# Substitutions in an antibody against a GIY-YIG domain-containing protein

The target is a GIY-YIG domain-containing protein from the Bacteroidota/Chlorobiota group.

Target sequence: MKTKKDLKEEYKQMKFKMGIFQIRNTINGKVYIEGSINLNAIWNRHRMQLNFGVHPNLNLQNEWQEFGEENFRYEILAEIEHKENETADYNKEIKLLESMYIEELEPFEEKGYNKKIKK

Starting antibody Fv, with heavy (HC) and light (LC) chains each numbered sequentially: VH: QVQLQQSGPRLVRPSQTLSLTCAISGDSSKNGIQIWSWIRQSPSRGLEWLGRTPPVPPYNNDYAVSVKSRITVNPDTSRNQFTLQLNSVTPEDTALYYCARNEPVVRLGKIIDFYYWGQGTLVTVSS VL: QSALTQPASVSGSPGQSITISCTGTSSDVGQLDSVNWYQQHPDKAPKVLLYEVSKRPSGVSSRFSGSKSGNTASLTISGLQAEDQADYHCSSKARPRTWVFGGGTKLTVL

The two are predicted to dock like this:
């Protein structure tokens, strides 16, 4: 049962951590890079999909099952601070920051699990 | 506003280690990716990219294949500096050495490589 | 040699337009989507003119434009001025996580 202090702490946590993360295969160094407005929720979703064999990224899914969950690390690459301006478009800001990390880290093919976007 | 100031010896003997330092001033911290590179220029090979620091801590440096076995780039964030070390130099390593840095264009999600350049250091490798 | 080939020199008269080519000679530079152009005056460090083929950083004159076709990227300088006399370099990302430069082009303004 949650105490009043526990509920108050959950309320403070409603401002979720957001930013850019990676899932890294510690055996071969491949990474999957993505941004999210809720870093905890997105990781839980990825881990659930990978453990159930239904992840949409086939290369990541195959290697998750080949190497096992214990050989992958979830790492936050950057956090974006919440602003008092409630009209801020965090989705757009995260997408721009994500593209900068993808451009620099090039997590494609032998380096990672991201798909190149042609154009 | 951002300025890169290089320092280090101008004469190095063959088989020794070439060491250069690049210091940053005028840098406003940004929530972007700050990547340092070393580039050299010679009459015979023109501009040649040598290596760069990683954008984030868990990654390794990237180095040109031609120097990968001899090169190390080390950031020193406490001094706003980074260094180049090139081991076992020969006369073919004689060149004008530059440090360089990217510029993030945050509104476009893009990074301009080699936007800021140091003044250059002519290093001669000779007996 | 370099995976990017440039002409050694080009020349033009004030007020005219000139084009400097940068041709990929290796699969390592792919489709040249990441070509940058740099201007270098004597005894000075290079200065970026264009990035990602055709994009201009703030403060670079619109007289400088870029394009690509096939495996060749091009820098065009319109309204040529005496101050444009310099060396011009192209660069591209190459695999894996490396960069290459062309050999450079000396522009003479006659």
């Amino acid at each position: 049962m949650k105490t009043k202090k526990d509920l108050k702490e959950e309320y403070k946590q409603m401002k979720f951590k957001m930013g850019i993360f990676q899932i890294r295969n510690t055996i071969n160094g491949k990474v999957y890079i993505e941004g999210s407005i809720n870093l905890n929720a997105i990781w839980n979703r990825h881990r659930m999909q990978l453990n159930f064999g239904v992840h949409p990224n086939l290369n990541l899914q195959n290697e998750w099952q080949e190497f096992g969950e214990e050989n992958f690390r979830y790492e936050i690459l950057a956090e974006i601070e919440h602003k008092e301006n409630e009209t801020a478009d965090y989705n757009k800001e995260i997408k721009l920051l994500e593209s900068m990390y993808i451009e620099e880290l090039e997590p494609f093919e032998e380096k990672g699990y991201n798909k190149k976007i042609k154009k | 506003q951002v300025q890169l100031q290089q320092s280090g010896p101008r004469l190095v003997r063959p088989s020794q280690t070439l060491s250069l330092t690049c210091a940053i001033s005028g840098d406003s911290s940004k929530n972007g990716i700050q990547i340092w590179s070393w580039i050299r220029q010679s009459p015979s090979r023109g501009l040649e990219w040598l290596g760069r620091t990683p954008p984030v801590p868990p990654y390794n440096n990237d180095y040109a294949v031609s120097v990968k076995s001899r090169i190390t780039v080390n950031p020193d964030t406490s001094r706003n500096q980074f260094t180049l070390q090139l081991n076992s130099v020969t006369p073919e390593d004689t060149a004008l050495y530059y440090c360089a840095r990217n510029e993030p264009v945050v509104r476009l999600g893009k990074i301009i490589d080699f936007y800021y350049w140091g003044q250059g250091t002519l290093v001669t490798v000779s007996s | 040699q370099s995976a990017l080939t440039q002409p050694a020199s080009v020349s033009g008269s004030p007020g005219q337009s000139i084009t400097i080519s940068c041709t990929g000679t290796s699969s390592d530079v792919g489709q040249l989507d990441s070509v940058n152009w740099y201007q270098q005056h004597p005894d000075k460090a290079p200065k970026v003119l264009l990035y990602e083929v055709s994009k201009r950083p703030s403060g670079v004159s619109s007289r400088f434009s870029g394009s690509k076709s096939g495996n060749t990227a091009s820098l065009t300088i319109s309204g040529l001025q005496a101050e444009d006399q310099a060396d011009y370099h192209c660069s591209s990302k190459a695999r894996p996580r490396t960069w290459v430069f062309g050999g450079g082009t000396k522009l003479t303004v006659l």

Every structure and outcome here is a computational prediction, and no binding was measured.

## The HC loops around target M100 and E104

Problem 1. HC G109, in CDR-H3, grazes target L96, S99, M100 and E103. What does G109H do?

Solution. The modelled interface deteriorates sharply, and the antibody cannot be placed reliably. There is probably too little room for a ring against this helix. The starting antibody remains the working design.

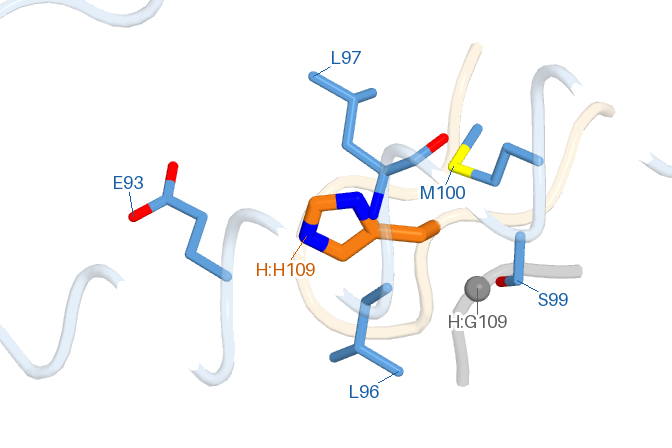
HC G109H, with the old residue gray, the new one orange, and target E93, L96, L97, S99 and M100 blue. These views use one predicted model apiece and draw its polar contacts as dashes; a bond that most other predictions lack is treated as absent in the text.

Problem 2. HC R52, in CDR-H2, forms a salt bridge with target E104. How does R52Y fare?

Solution. It scores below the working design, with no dependable pose. Neutral tyrosine cannot pair charges with glutamate, which likely explains the loss.

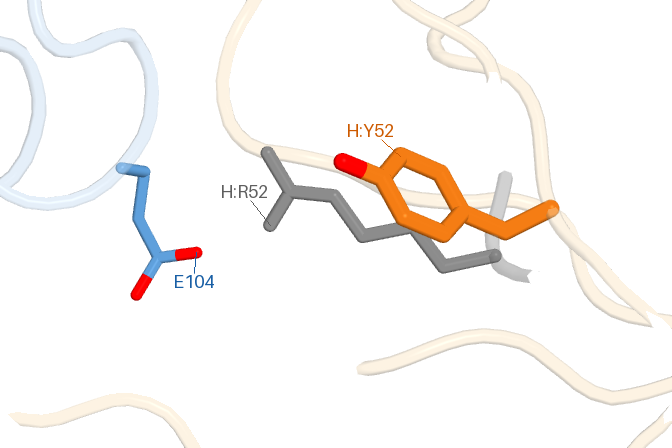
HC R52Y beside target E104.

Problem 3. HC N60, in CDR-H2, has no consistent contact with the target. What follows from N60G?

Solution. The modelled interface deteriorates and the placement becomes uncertain. Contacts do not explain this, though glycine may loosen the loop.

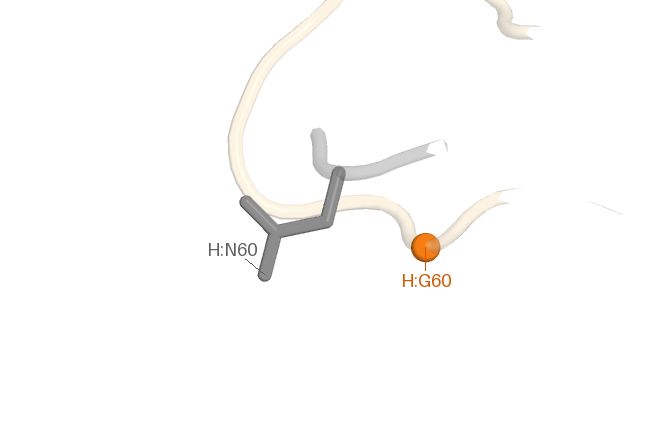
HC N60G, with no target residue close enough to draw.

Problem 4. HC G109 still brushes target L96, S99, M100 and E103. What about G109E?

Solution. This step scores below the working design and yields no trustworthy pose. Since two quite different side chains both do harm, the position probably needs glycine's small size or backbone freedom.

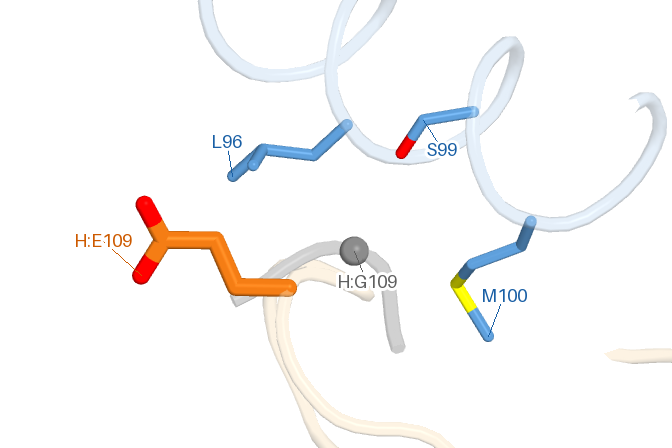
HC G109E laid onto the earlier pose, near target L96, S99 and M100.

Problem 5. In CDR-H3, HC V106 lightly touches target L96 and M100, HC L108 grazes L96, and HC I111 rests against M100 and E104. What does V106W/L108R/I111L do?

Solution. The modelled interface improves, and all three substitutions enter the working design. HC W106 lies against target L97 and M100, while HC R108 and L111 keep their predecessors' contacts. Elsewhere, HC P55 meets target E104, HC P104 meets M100, and HC K110 forms a salt bridge with E103. Tryptophan plausibly covers more of the helix's nonpolar face, but no substitution can be credited alone.

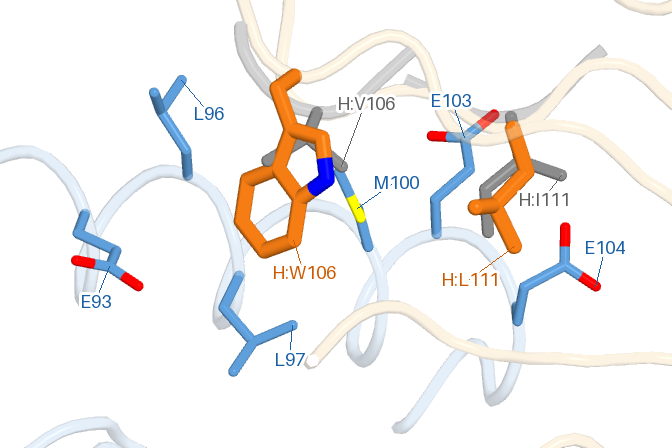
HC V106W/I111L with target E93, L96, L97, M100, E103 and E104.

## CDR-H1, CDR-H2 and the target's strands and helix

Problem 6. HC Y59, in CDR-H2, hydrogen-bonds to target Q22 and sits against Q22 and L105. How does Y59M compare?

Solution. It scores far below the working design, without a reliable pose. Methionine lacks both the hydroxyl and the flat ring, either of which may steady this arrangement.

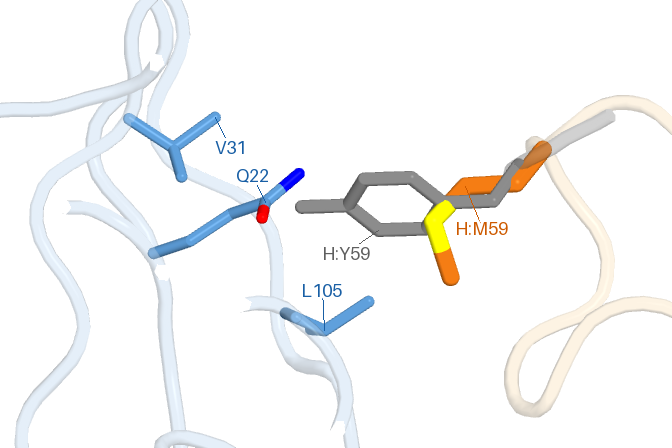
HC Y59M laid onto the earlier pose, near target Q22, V31 and L105.

Problem 7. HC I35, in CDR-H1, presses against target E104. What happens with I35R?

Solution. The modelled interface deteriorates. Arginine forms a salt bridge with target E104, but the pose shifts: HC P55 leaves target E104 and L105, and HC P104 leaves M100. Another partner for an already paired glutamate apparently does not repay the lost packing.

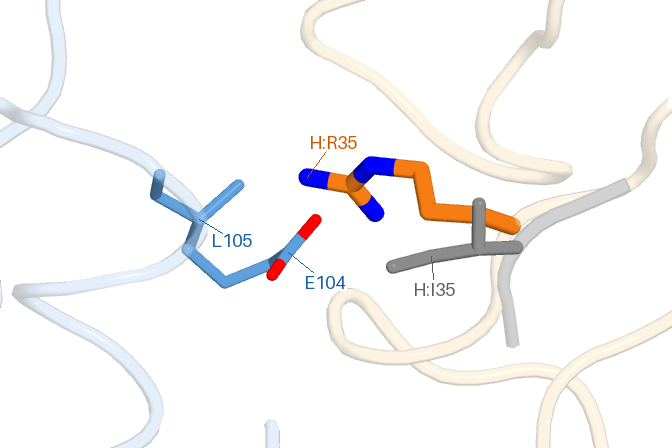
HC I35R near target E104 and L105, with the old binder laid onto the new pose.

Problem 8. HC P54, in CDR-H2, makes no persistent target contact. What does P54I change?

Solution. It scores above the working design and is carried forward. Isoleucine settles against target E104 and L105, probably filling space that proline could not. The pose shifts, adding backbone hydrogen bonds from HC G32 to target Y101 and from HC P57 to Q22, and bringing HC I33 against E104. HC P55 loses its packing with target E104 and L105, and HC Y59 its hydrogen bond to Q22.

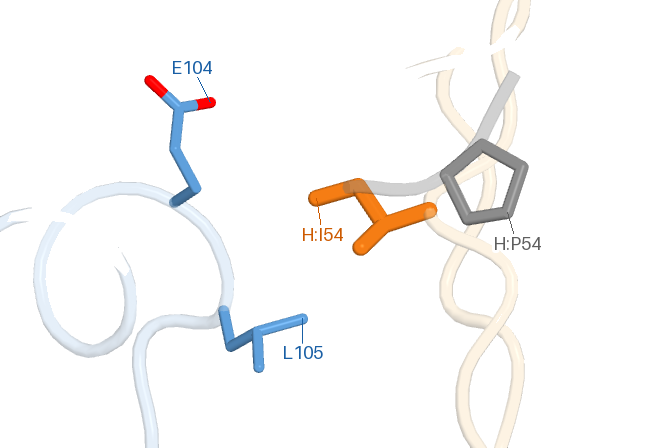
HC P54I with target E104 and L105.

Problem 9. The backbone of HC G32, in CDR-H1, hydrogen-bonds to target Y101. In CDR-H2, HC R52 pairs with target E104, and HC V56 lies against L77 and L105. How does G32A/R52Y/V56E fare?

Solution. The modelled interface deteriorates greatly, leaving no credible pose. R52Y already did harm alone, and a charge beside two leucines may add to it. The part played by G32A is unknown.

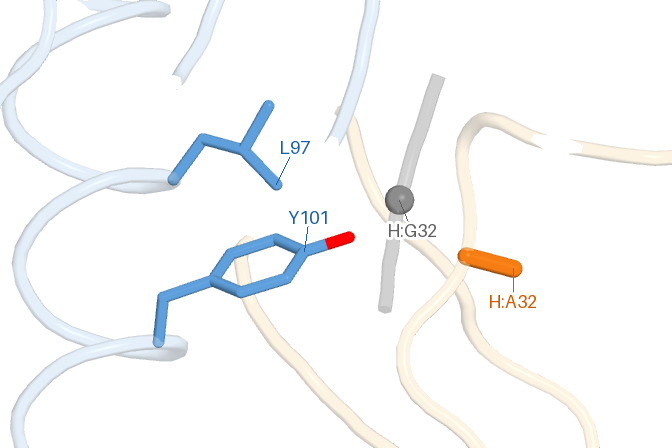
HC G32A with target L97 and Y101.

Problem 10. HC I33, in CDR-H1, nestles against target Y101 and E104, and its backbone hydrogen-bonds to Y101. What does I33F do?

Solution. The variant scores below the working design. The ring contacts target M100, Y101 and E104, but the hydrogen bond disappears, perhaps because the extra bulk displaces the backbone.

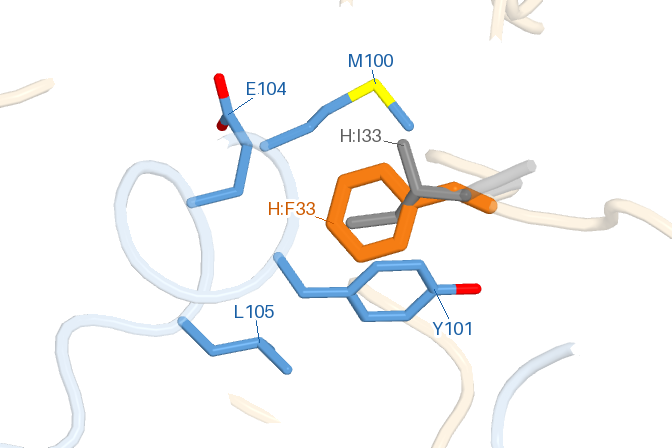
HC I33F among target M100, Y101, E104 and L105.

## CDR-H3 and the rim of the site

Problem 11. HC N31 in CDR-H1 skims target E79, I80 and E81, and HC P58 in CDR-H2 skims R24, G29 and V31. HC W106 rests on target I80, E93 and L97. What comes of N31H/P58Y/W106I?

Solution. The modelled interface deteriorates. HC Y58 packs against target R24, but HC H31 only grazes E93, and HC I106 only grazes E93, L96 and M100. HC P57 trades target R24 for E75, HC Y59 gains L105, and the backbone hydrogen bonds of HC G32 and P57 vanish. Losing those bonds or tryptophan's broad surface could be responsible, but the substitutions cannot be separated.

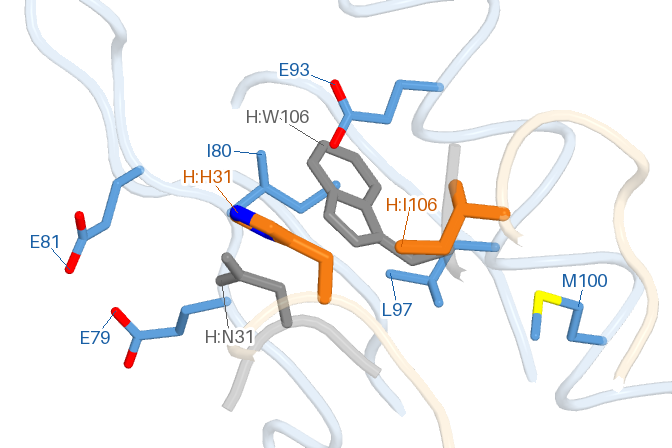
HC N31H/W106I with target E79, I80, E81, E93, L97 and M100.

Problem 12. HC P104, in CDR-H3, now only brushes target M100. How does P104F compare?

Solution. It scores about level with the working design and is not kept. Phenylalanine packs against target L97 and M100, and HC R107 moves away from the like-charged target K83. The contacts do not explain why no gain follows.

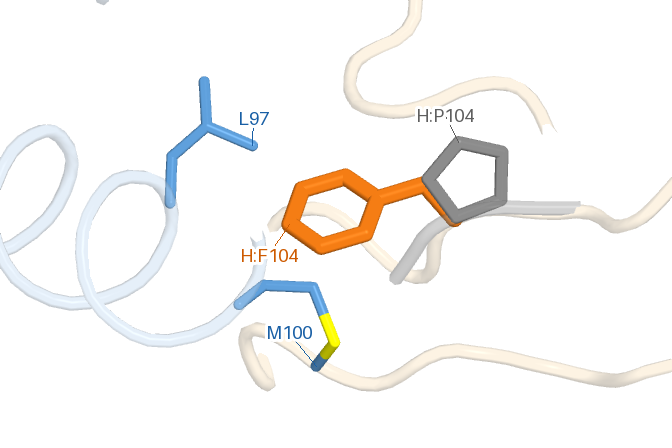
HC P104F with target L97 and M100.

Problem 13. HC R107, in CDR-H3, lies against target K83, a like charge, and E93, with which it forms a salt bridge. What does R107S do?

Solution. The modelled interface deteriorates. Serine holds no lasting contact, and the pose shifts. HC V105 gains contacts with target M100, E103 and E104, while HC G32 loses its bond to Y101 and HC I33 its packing with Y101 and E104. The long arginine may help hold the orientation that seats CDR-H1.

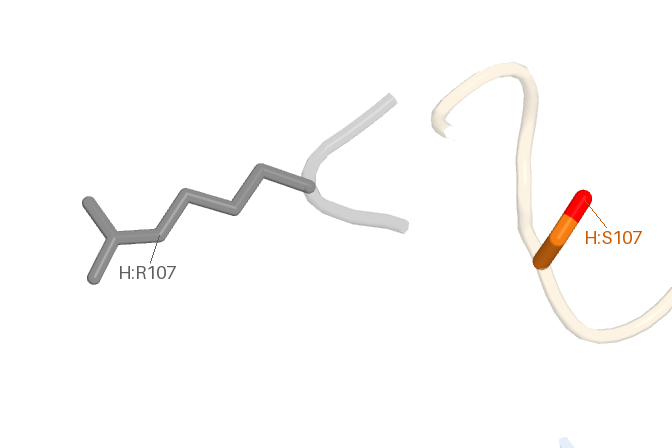
HC R107S, with the old binder laid onto the new pose and no target residue near enough to draw.

Problem 14. LC R97, in CDR-L3, hydrogen-bonds to the backbone of target E104 and lies against E106, forming a salt bridge. What follows from R97N?

Solution. The modelled interface is essentially unchanged, and the working design keeps arginine. Asparagine just reaches target E106, while HC P57 gains packing with E75. The salt bridge may be worth little, as is common for charge pairs exposed to water.

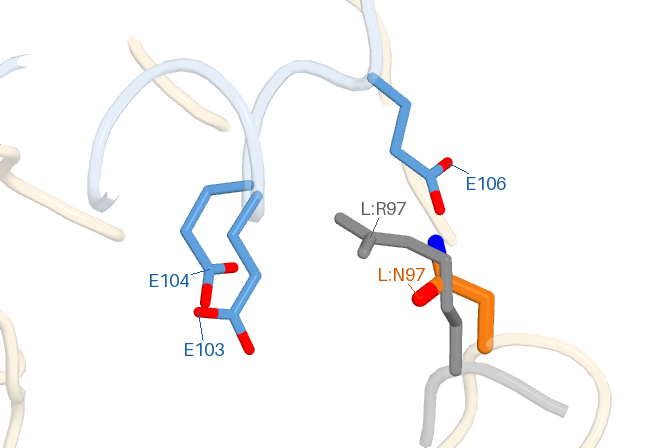
LC R97N with target E103, E104 and E106.

Problem 15. HC P104 still makes only glancing contact with target M100. How does P104I fare?

Solution. It scores above the working design and is adopted. Isoleucine packs against target M100, HC P57 against E75, and HC P58 against R24. HC W106 leaves target I80, and HC R107 loses both its E93 salt bridge and its closeness to K83. Since phenylalanine also reached M100 without benefit, the compact, branched shape probably matters.

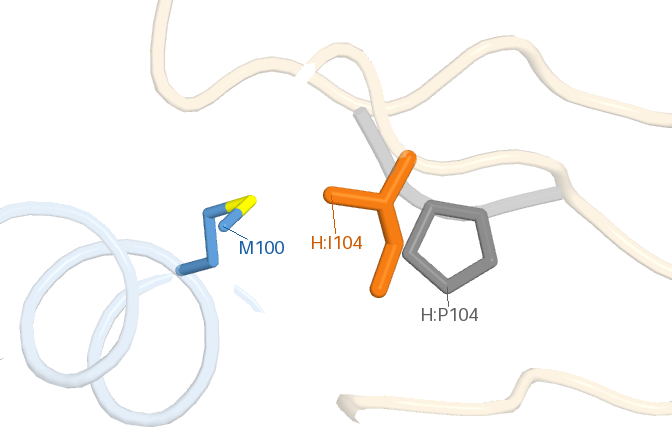
HC P104I beside target M100.

Problem 16. HC I104 sits against target M100, and HC W106 against E93 and L97. LC A94, in CDR-L3, has no regular target contact. What does HC I104R/W106V with LC A94P do?

Solution. This step scores far below the working design. None of the new residues holds a target contact. HC V56 leaves target L105, HC P57 leaves E75, and LC R97 loses its hydrogen bond to E104. Stripping nonpolar cover from the helix is a likely cause, though the proline may contribute too.

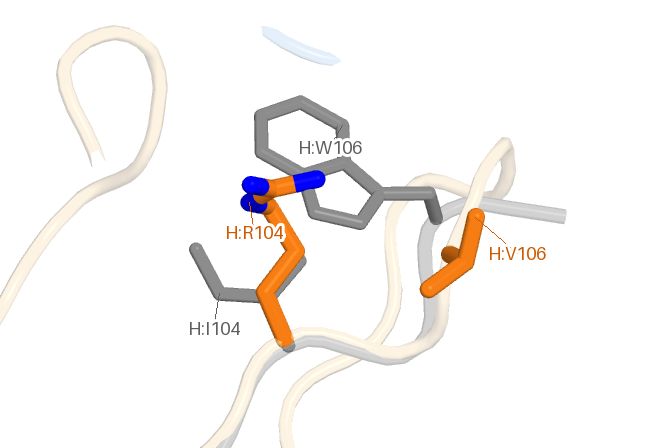
HC I104R/W106V, with the old binder laid onto the new pose and no target residue within drawing range.

## The whole interface

The best design carries HC P54I/P104I/V106W/L108R/I111L. It scores far above the start, and its interface is predicted with confidence.

Final sequences: VH: QVQLQQSGPRLVRPSQTLSLTCAISGDSSKNGIQIWSWIRQSPSRGLEWLGRTIPVPPYNNDYAVSVKSRITVNPDTSRNQFTLQLNSVTPEDTALYYCARNEIVWRRGKLIDFYYWGQGTLVTVSS VL: QSALTQPASVSGSPGQSITISCTGTSSDVGQLDSVNWYQQHPDKAPKVLLYEVSKRPSGVSSRFSGSKSGNTASLTISGLQAEDQADYHCSSKARPRTWVFGGGTKLTVL

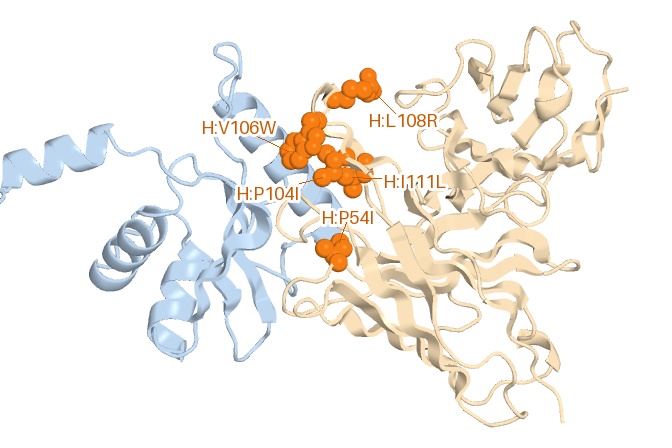
The final complex, with the target pale blue, the binder pale orange, and side chains that differ from the start as orange spheres.

The predictions favor nonpolar cover along the target helix from E93 to L105. HC W106 supplies a broad ring at L97, while aliphatic side chains at HC 33, 35, 54, 104 and 111 surround M100, Y101, E104 and L105. HC V56 spans target L77 and L105, and HC P57 and P58 meet the strands. Backbone hydrogen bonds link HC K30, I33 and P57 to target E79, Y101 and Q22, respectively.

Positive side chains meet the target's acidic patch: HC R52 at E104, LC K93 at E103 and E104, and the more dispensable LC R97 at E106. The predictions also favor keeping HC Y59, N60 and R107, though the final contacts do not show why.

They disfavor histidine or glutamate in place of HC G109, tyrosine at HC 52, phenylalanine at HC 33 and arginine at HC 35. Against this target, an added ring or salt bridge appears not to pay when it displaces existing packing or backbone hydrogen bonds.